Target, an EthD family reductase from Alkalihalobacterium: MAKLLVVYDQPTNKEGFDAHYFGTHIPLAEKLPNVKSVQANRVLGVQNSDLNPYLVVQIEFDNMEELNQNMGSPQGKELTADGKNLMEFISKPPTIMIVD

Starting antibody Fv, numbered sequentially along each chain: VH: EVQLLESGGDLIQPGGSLRLSCAASGVTISDYMMSWVRQAPGKGLEWVSIIFPGGTTSYADSVKGRFTISRDNSKNTLYLQMHSLRAEDTAVYYCARYKFPPSLDVWGKGTTVTVSS VL: DIVMTQSPSFLSASVGDRVTITCRASQGISDRLAWYQQKPGKAPKLLIQAASTLHSGVPSRFSGSGSGTEFTLTISSLQPEDFATYYCQQLRRLPWTFGQGTKVEIK

Predicted complex (target, then binder):
Amino acid sequence: MAKLLVVYDQPTNKEGFDAHYFGTHIPLAEKLPNVKSVQANRVLGVQNSDLNPYLVVQIEFDNMEELNQNMGSPQGKELTADGKNLMEFISKPPTIMIVD
Amino acid sequence: EVQLLESGGDLIQPGGSLRLSCAASGVTISDYMMSWVRQAPGKGLEWVSIIFPGGTTSYADSVKGRFTISRDNSKNTLYLQMHSLRAEDTAVYYCARYKFPPSLDVWGKGTTVTVSS
Amino acid sequence: DIVMTQSPSFLSASVGDRVTITCRASQGISDRLAWYQQKPGKAPKLLIQAASTLHSGVPSRFSGSGSGTEFTLTISSLQPEDFATYYCQQLRRLPWTFGQGTKVEIK
Repeated sequence: MAKLLVVYDQPTNKEGFDAHYFGTHIPLAEKLPNVKSVQANRVLGVQNSDLNPYLVVQIEFDNMEELNQNMGSPQGKELTADGKNLMEFISKPPTIMIVD
Repeated sequence: EVQLLESGGDLIQPGGSLRLSCAASGVTISDYMMSWVRQAPGKGLEWVSIIFPGGTTSYADSVKGRFTISRDNSKNTLYLQMHSLRAEDTAVYYCARYKFPPSLDVWGKGTTVTVSS
Repeated sequence: DIVMTQSPSFLSASVGDRVTITCRASQGISDRLAWYQQKPGKAPKLLIQAASTLHSGVPSRFSGSGSGTEFTLTISSLQPEDFATYYCQQLRRLPWTFGQGTKVEIK
């Protein structure tokens, strides 16, 4: 089991972010050849932290080898390249973690 | 097969309120961007409102503050709550689903709202 | 707001004619454009997605092209069922906006 955990802070433009993220970015993530799941959840609350996250995304793969193969695929490269389009609506890139 | 069916259109006086419904089948509407689009008699299409999978909403300036889009996931139904209706809100109202590649690929048959004294 | 301008607003044509409708965006929208057909009393019907991708079930005489600010819908050989009003829509930025429509009438 290997997951990309992606955390977006509050966008500078919520409507623009949501339109692009749900209208283009998630569909591209769902095109990954061997992705097990893609889940995106709005943050409803934060305790014990100064962080101000907006959206938490988990992209699940069977293992690290599948993660690397999917992200290196043509579809994975298209997904990564689309990240530039999200920068119009956010002030900094998302935090990306690899977890089990 | 995805189907969208609007209802709740009526004849109403200016200043009145009305709630439109869009019952969906063959699709889980909470997975998609869902939109209302209207068409005044003899006129073109005008985007009205959208709700995103995460629950964020957006509105055309002409309806902002008067209309509220929402959904009931247990009923798989989209709503448009309309307040302070004006003559210029007279239109056929369509619900529509967004699907990548960018488009509104499924439309309901529409429901007619007439705002008249 | 992104203004979508269709040209022409009206078009008279005969069965078999090649028909070209253009749509111009007031700022760049990449390929985020759809074309719809609407007949009187009916809901709009999707023809073209992402400027050039033919929607499932749409006849191959319909085609779309363009990117950025200039877009074209072409009907290669007009059929009796193609007499309708056609709309473009940009889906790059909210508010989503439509062109004013092009009515295709029999000559």

All structures and binding outcomes here are computed predictions, untested by experiment.

## Design 1

Heavy-chain Phe100 to Asp is paired with light-chain Arg92 to Lys. Phe100, in CDR-H3, rests against the target's helical Thr24 and Pro27, while Arg92, in CDR-L3, only grazes target Glu88.

With these substitutions, the running best is predicted to remain by far the better binder. The variant has no reliable pose. A carboxylate probably suits the surface around Pro27 poorly, though the two changes cannot be separated.

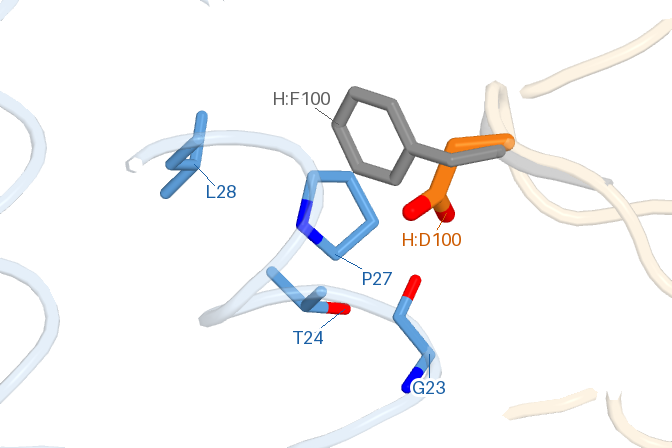
Heavy-chain Phe100 to Asp, overlaid on the earlier pose near target Thr24 and Pro27, with the old side chain gray, the new one orange and target residues blue. These views use one predicted model apiece and draw its polar contacts as dashes; the description keeps to bonds found in a majority of the models.

## Design 2

Heavy-chain Tyr98 to Ser accompanies heavy-chain Phe100 to Thr. Tyr98 lies against target Gly23 and hydrogen-bonds to its backbone; Phe100 covers target Thr24 and Pro27.

If both are made, the binder is expected to bind much worse. No dependable pose emerges. Two short side chains likely cannot cover the helix as the rings do.

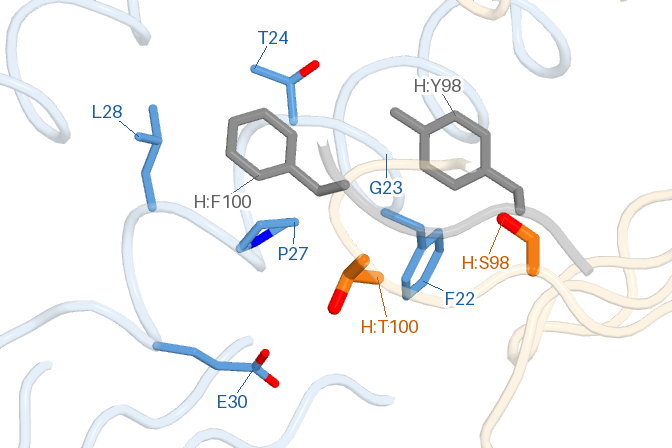
Heavy-chain Tyr98 to Ser and Phe100 to Thr, near target Gly23, Thr24 and Pro27.

## Design 3

The substitution is light-chain Trp96 to Phe, at a CDR-L3 position with no steady target contact.

Predicted binding comes out far weaker than for the running best, and the pose is uncertain. The contacts do not explain this; the larger ring may support neighboring loops.

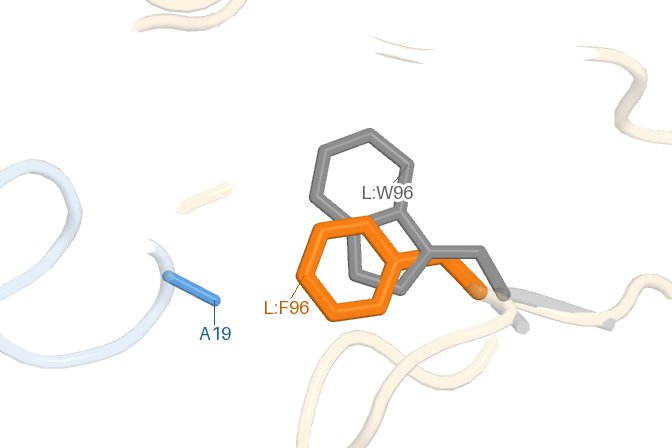
Light-chain Trp96 to Phe, overlaid on the earlier pose near target Ala19.

## Design 4

Heavy-chain Phe52 to Tyr and Thr56 to Ser both fall in CDR-H2. Phe52 sits against target Asp18 and Ala19. Thr56 leans on Asp18 and hydrogen-bonds to target Asp18, Arg42 and Tyr54.

Modelled affinity is greatly diminished versus the running best, with no trustworthy placement. Either the added hydroxyl at 52 or the missing methyl at 56 could disturb a close fit.

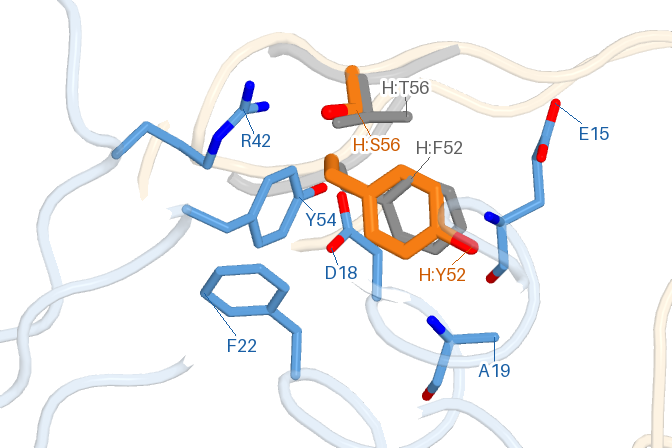
Heavy-chain Phe52 to Tyr and Thr56 to Ser, overlaid on the earlier pose near target Asp18, Ala19, Arg42 and Tyr54.

## Design 5

Heavy-chain Phe52 to Tyr is made alone, on the ring that meets target Asp18 and Ala19.

This substitution sharply weakens predicted affinity and leaves the pose unresolved. It is therefore enough to account for design 4. The hydroxyl plausibly lacks room or a hydrogen-bond partner.

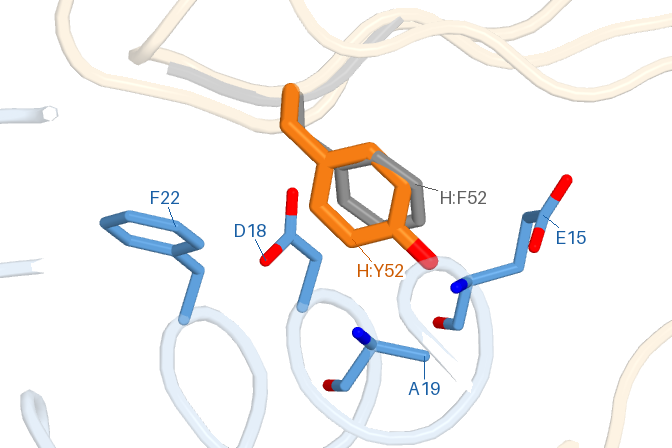
Heavy-chain Phe52 to Tyr, overlaid on the earlier pose near target Asp18, Ala19 and Phe22.

## Design 6

Heavy-chain Gly54 to Ile is combined with light-chain Trp96 to Phe. Gly54, in CDR-H2, only brushes target Phe22 and Arg42, and Trp96 has no lasting target contact.

Compared with the running best, this variant is predicted to bind better, and both substitutions carry forward. Ile54 reaches the target's helical Phe22 and strand residues Tyr54 and Leu55, while Phe96 just skims target Ala19. Heavy-chain Phe52 gains contact with Phe22, and light-chain Leu94 with Ala19. Heavy-chain Thr56 loses its packing against Asp18 and its bond to Tyr54, and heavy-chain Tyr98 loses its bond to Gly23.

Since Phe96 alone fares badly, Ile54 is the likely source of the gain, covering a hydrophobic patch that glycine leaves open.

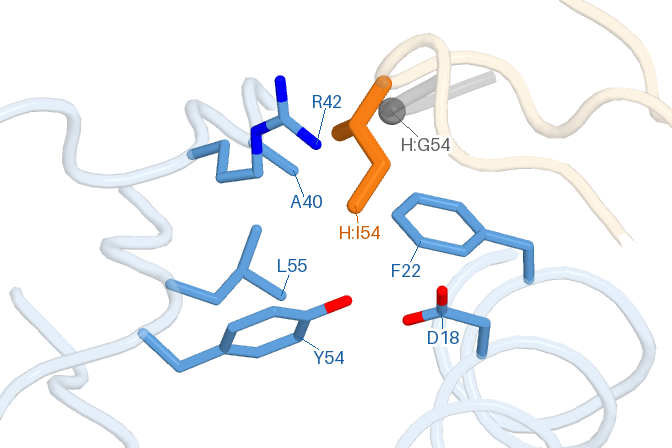
Heavy-chain Gly54 to Ile, near target Phe22, Tyr54 and Leu55.

## Design 7

Heavy-chain Pro53 to Ala joins heavy-chain Phe100 to Trp. Pro53 contacts target Phe22, and Phe100 now spans target Thr24, Pro27 and Leu28.

With this pair, the running best is expected to stay much the stronger binder. The variant cannot be placed reliably. Alanine may loosen CDR-H2, or tryptophan may be too bulky for the helix surface.

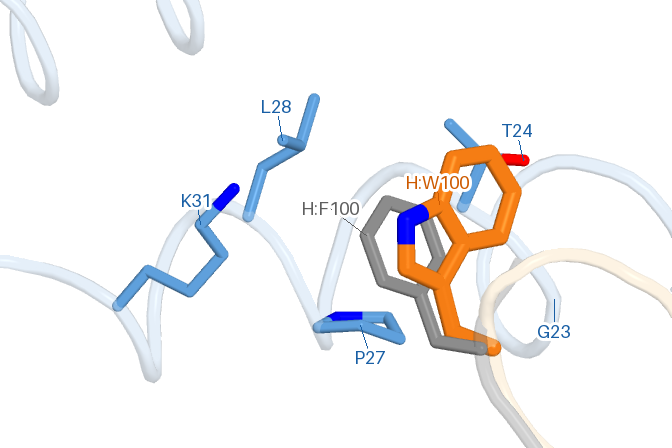
Heavy-chain Phe100 to Trp, overlaid on the earlier pose near target Thr24, Pro27 and Leu28.

## Design 8

Heavy-chain Pro102 to Tyr changes a CDR-H3 residue lying against target Gly23.

Once it is made, the binder is predicted to bind better, and this becomes the running best. Tyr102 hydrogen-bonds to target Thr24, while light-chain Arg32 loses its bond to that residue. Heavy-chain Tyr98 again nestles against Gly23 and bonds to its backbone. The gain probably reflects both tyrosine's polar reach and a better-seated loop.

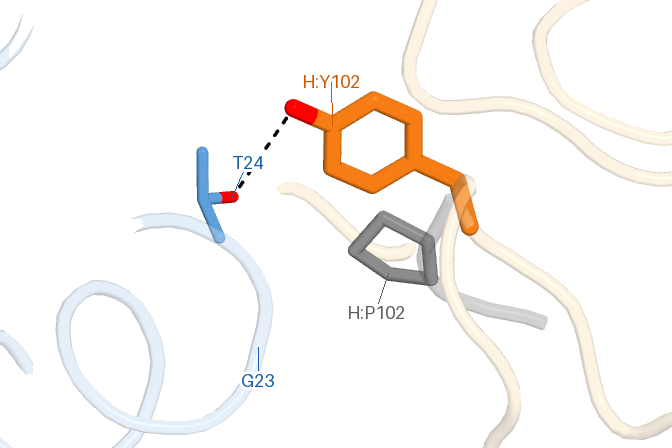
Heavy-chain Pro102 to Tyr, near target Gly23 and Thr24.

## Design 9

Heavy-chain Thr56 to Arg comes with heavy-chain Tyr102 to Ser. Thr56 hydrogen-bonds to target Asp18 and touches target Arg42; Tyr102 bonds to target Thr24.

Computed binding comes out far weaker than for the running best. Arg56 forms a salt bridge with Asp18 and lies along target Lys14, Glu15 and Asp18, but Ser102 holds no steady contact. Light-chain Phe96 replaces Leu94 against target Ala19, and heavy-chain Met33 leaves target Gly23. The salt bridge apparently cannot offset the losses, and serine is likely too short to reach Thr24.

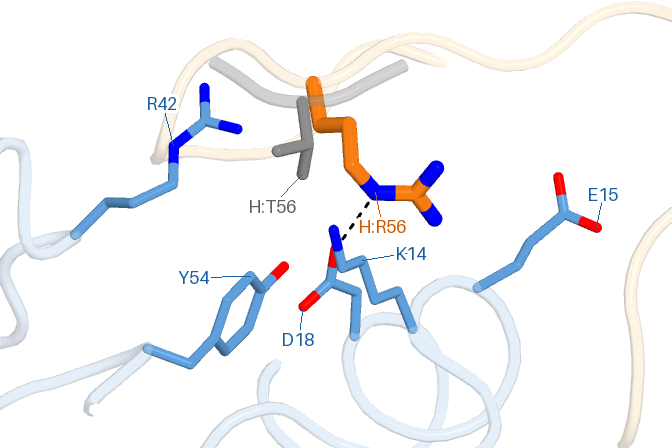
Heavy-chain Thr56 to Arg, near target Lys14, Glu15, Asp18 and Arg42.

## Design 10

Heavy-chain Tyr102 to His is paired with light-chain Arg32 to Thr. Tyr102 bonds to target Thr24, and Arg32, in CDR-L1, grazes target His20.

Predicted affinity is diminished versus the running best. His102 scarcely reaches Thr24 and Thr32 has no stable contact, although light-chain Phe96 settles against target Ala19. The lost hydrogen bond is a plausible cause, but removing Arg32 may contribute.

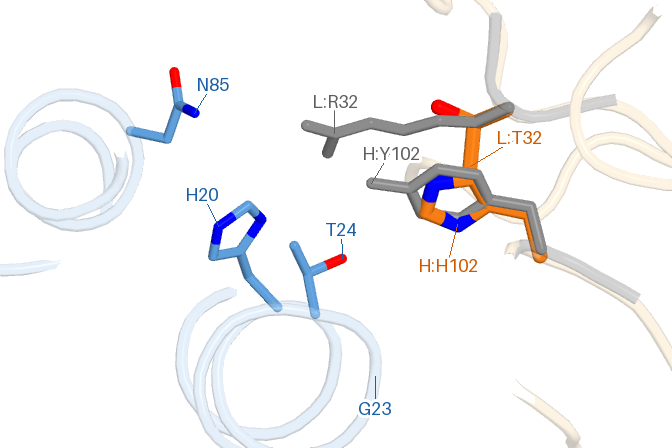
Heavy-chain Tyr102 to His and light-chain Arg32 to Thr, near target His20 and Thr24.

## Design 11

Heavy-chain Phe100 to Leu accompanies light-chain Arg93 to Thr. Phe100 covers target Thr24, Pro27 and Leu28, while Arg93, in CDR-L3, forms a salt bridge with target Glu88.

The pair greatly weakens modelled affinity, and no credible pose results. Leucine lacks the flat ring and threonine the charge; either loss could be responsible.

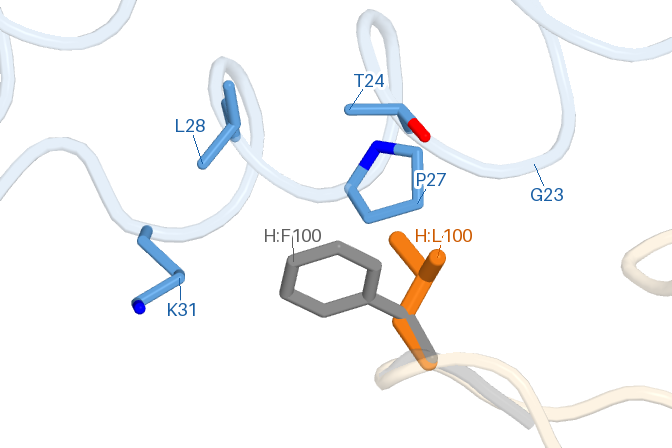
Heavy-chain Phe100 to Leu, overlaid on the earlier pose near target Thr24, Pro27 and Leu28.

## Design 12

Heavy-chain Thr57 to His is combined with light-chain Arg92 to Tyr. Thr57, in CDR-H2, brushes target Glu15, and Arg92 by now forms a salt bridge with target Glu88.

Set against the running best, this variant's predicted binding is better, and both substitutions are kept. His57 still only brushes Glu15, and Tyr92 makes no steady contact, so the new residues' own contacts do not explain the gain. Light-chain Arg93 keeps its Glu88 bridge and adds contact with target Phe89, perhaps fitting better without an adjacent positive charge.

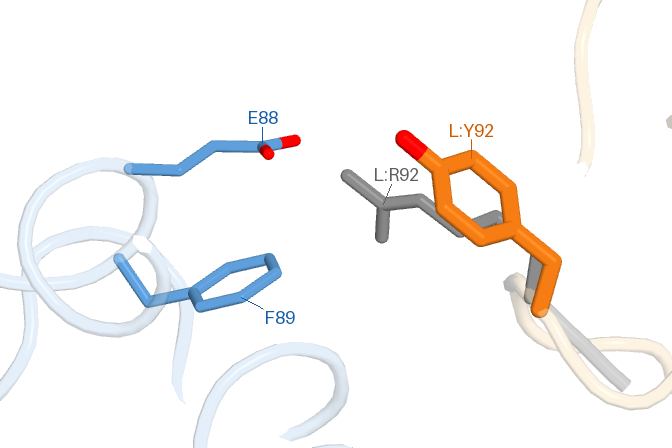
Light-chain Arg92 to Tyr, near target Glu88 and Phe89.

## Design 13

Light-chain Arg93 to Tyr replaces the residue that pairs with target Glu88 and lies against target Phe89.

If this goes ahead, the running best is predicted to remain the better binder. Tyr93 touches both residues and hydrogen-bonds to Glu88, and light-chain Arg32 gains a bond to target His20. A neutral hydroxyl seems an incomplete replacement for the charge pair.

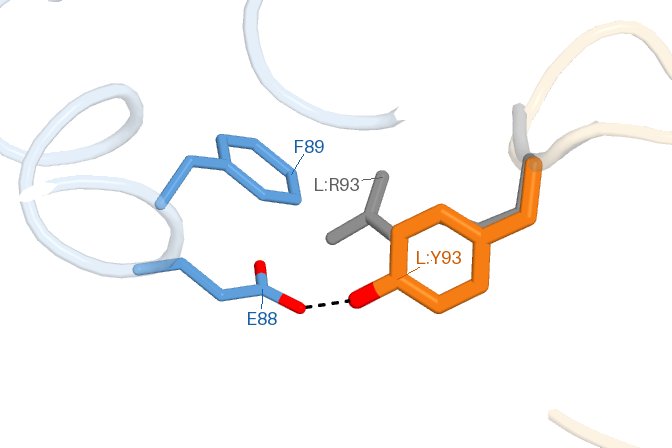
Light-chain Arg93 to Tyr, near target Glu88 and Phe89.

## Design 14

Light-chain Arg32 to Ala joins light-chain Arg93 to Tyr. In the running best, Arg32 has no steady target contact, while Arg93 engages target Glu88 and Phe89.

With both made, the binder is expected to bind far worse. Tyr93 makes the same contacts as in design 13, and Ala32 makes no lasting ones. The larger drop suggests that Arg32 helps, at least alongside Tyr93, possibly through the His20 bond that alanine cannot form.

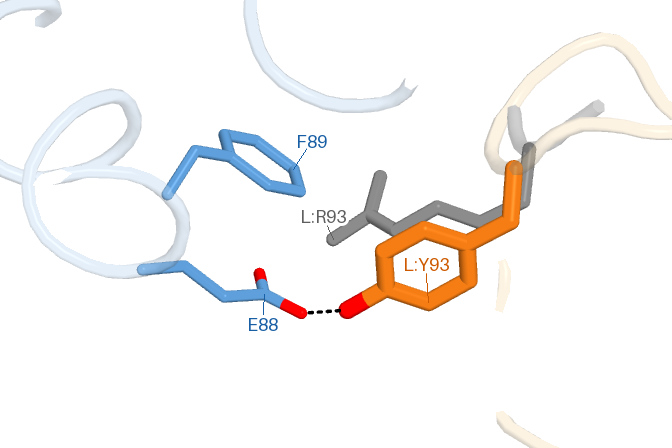
Light-chain Arg93 to Tyr, beside target Glu88 and Phe89.

## Design 15

Heavy-chain Phe52 to Tyr is paired with heavy-chain His57 to Lys. Phe52 contacts target Asp18, Ala19 and Phe22; His57 skims target Glu15.

Predicted binding comes out far weaker than for the running best, without a reliable pose. This agrees with design 5 in implicating the hydroxyl at 52, and leaves the effect of Lys57 unknown.

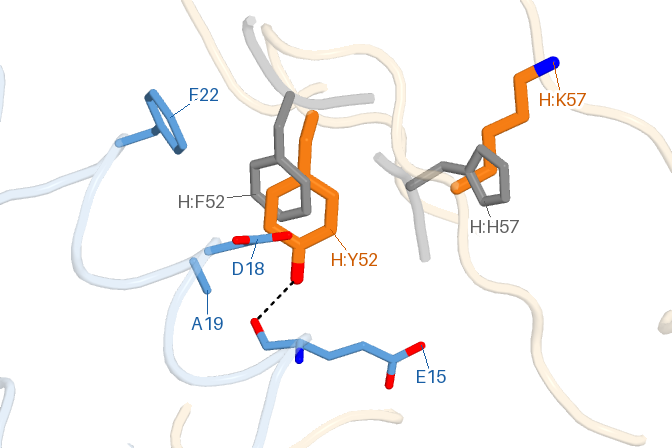
Heavy-chain Phe52 to Tyr and His57 to Lys, near target Glu15, Asp18, Ala19 and Phe22.

## What the predictions favor

Design 12 is the overall best, with a confidently modelled interface and far better predicted binding than the start. It carries heavy-chain Ile54, His57 and Tyr102 and light-chain Tyr92 and Phe96.

Final sequence: VH: EVQLLESGGDLIQPGGSLRLSCAASGVTISDYMMSWVRQAPGKGLEWVSIIFPIGTHSYADSVKGRFTISRDNSKNTLYLQMHSLRAEDTAVYYCARYKFPYSLDVWGKGTTVTVSS VL: DIVMTQSPSFLSASVGDRVTITCRASQGISDRLAWYQQKPGKAPKLLIQAASTLHSGVPSRFSGSGSGTEFTLTISSLQPEDFATYYCQQLYRLPFTFGQGTKVEIK

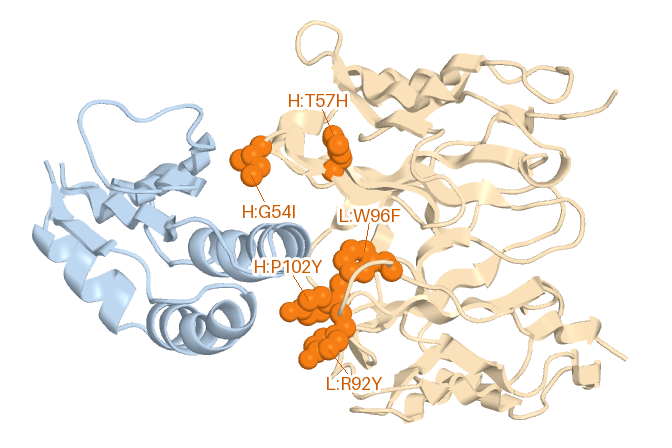
The final complex, with the target pale blue, the binder pale orange and side chains that differ from the start as orange spheres.

The predictions favor hydrophobic cover around target Phe22, supplied by heavy-chain Met33, Phe52, Pro53 and Ile54, with the isoleucine extending to target Leu55. Along the same helix, they favor heavy-chain Tyr98 bonding to the Gly23 backbone, Tyr102 reaching Thr24, and Phe100 over Thr24, Pro27 and Leu28. Every replacement of Phe100 fares badly, though always alongside another substitution.

The target's acidic residues take polar partners: heavy-chain Thr56 for Asp18, heavy-chain Ser58 for Glu15, and a positive light-chain Arg93 for Glu88 that also lies against Phe89. Light-chain Leu94 covers target Glu15 and Ala19.

The clearest things to avoid are tyrosine at heavy-chain 52, tyrosine in place of light-chain Arg93, and light-chain Phe96 without heavy-chain Ile54. Shortening the CDR-H3 aromatics or light-chain Arg32 also looks risky, and an added salt bridge does not by itself ensure better predicted binding.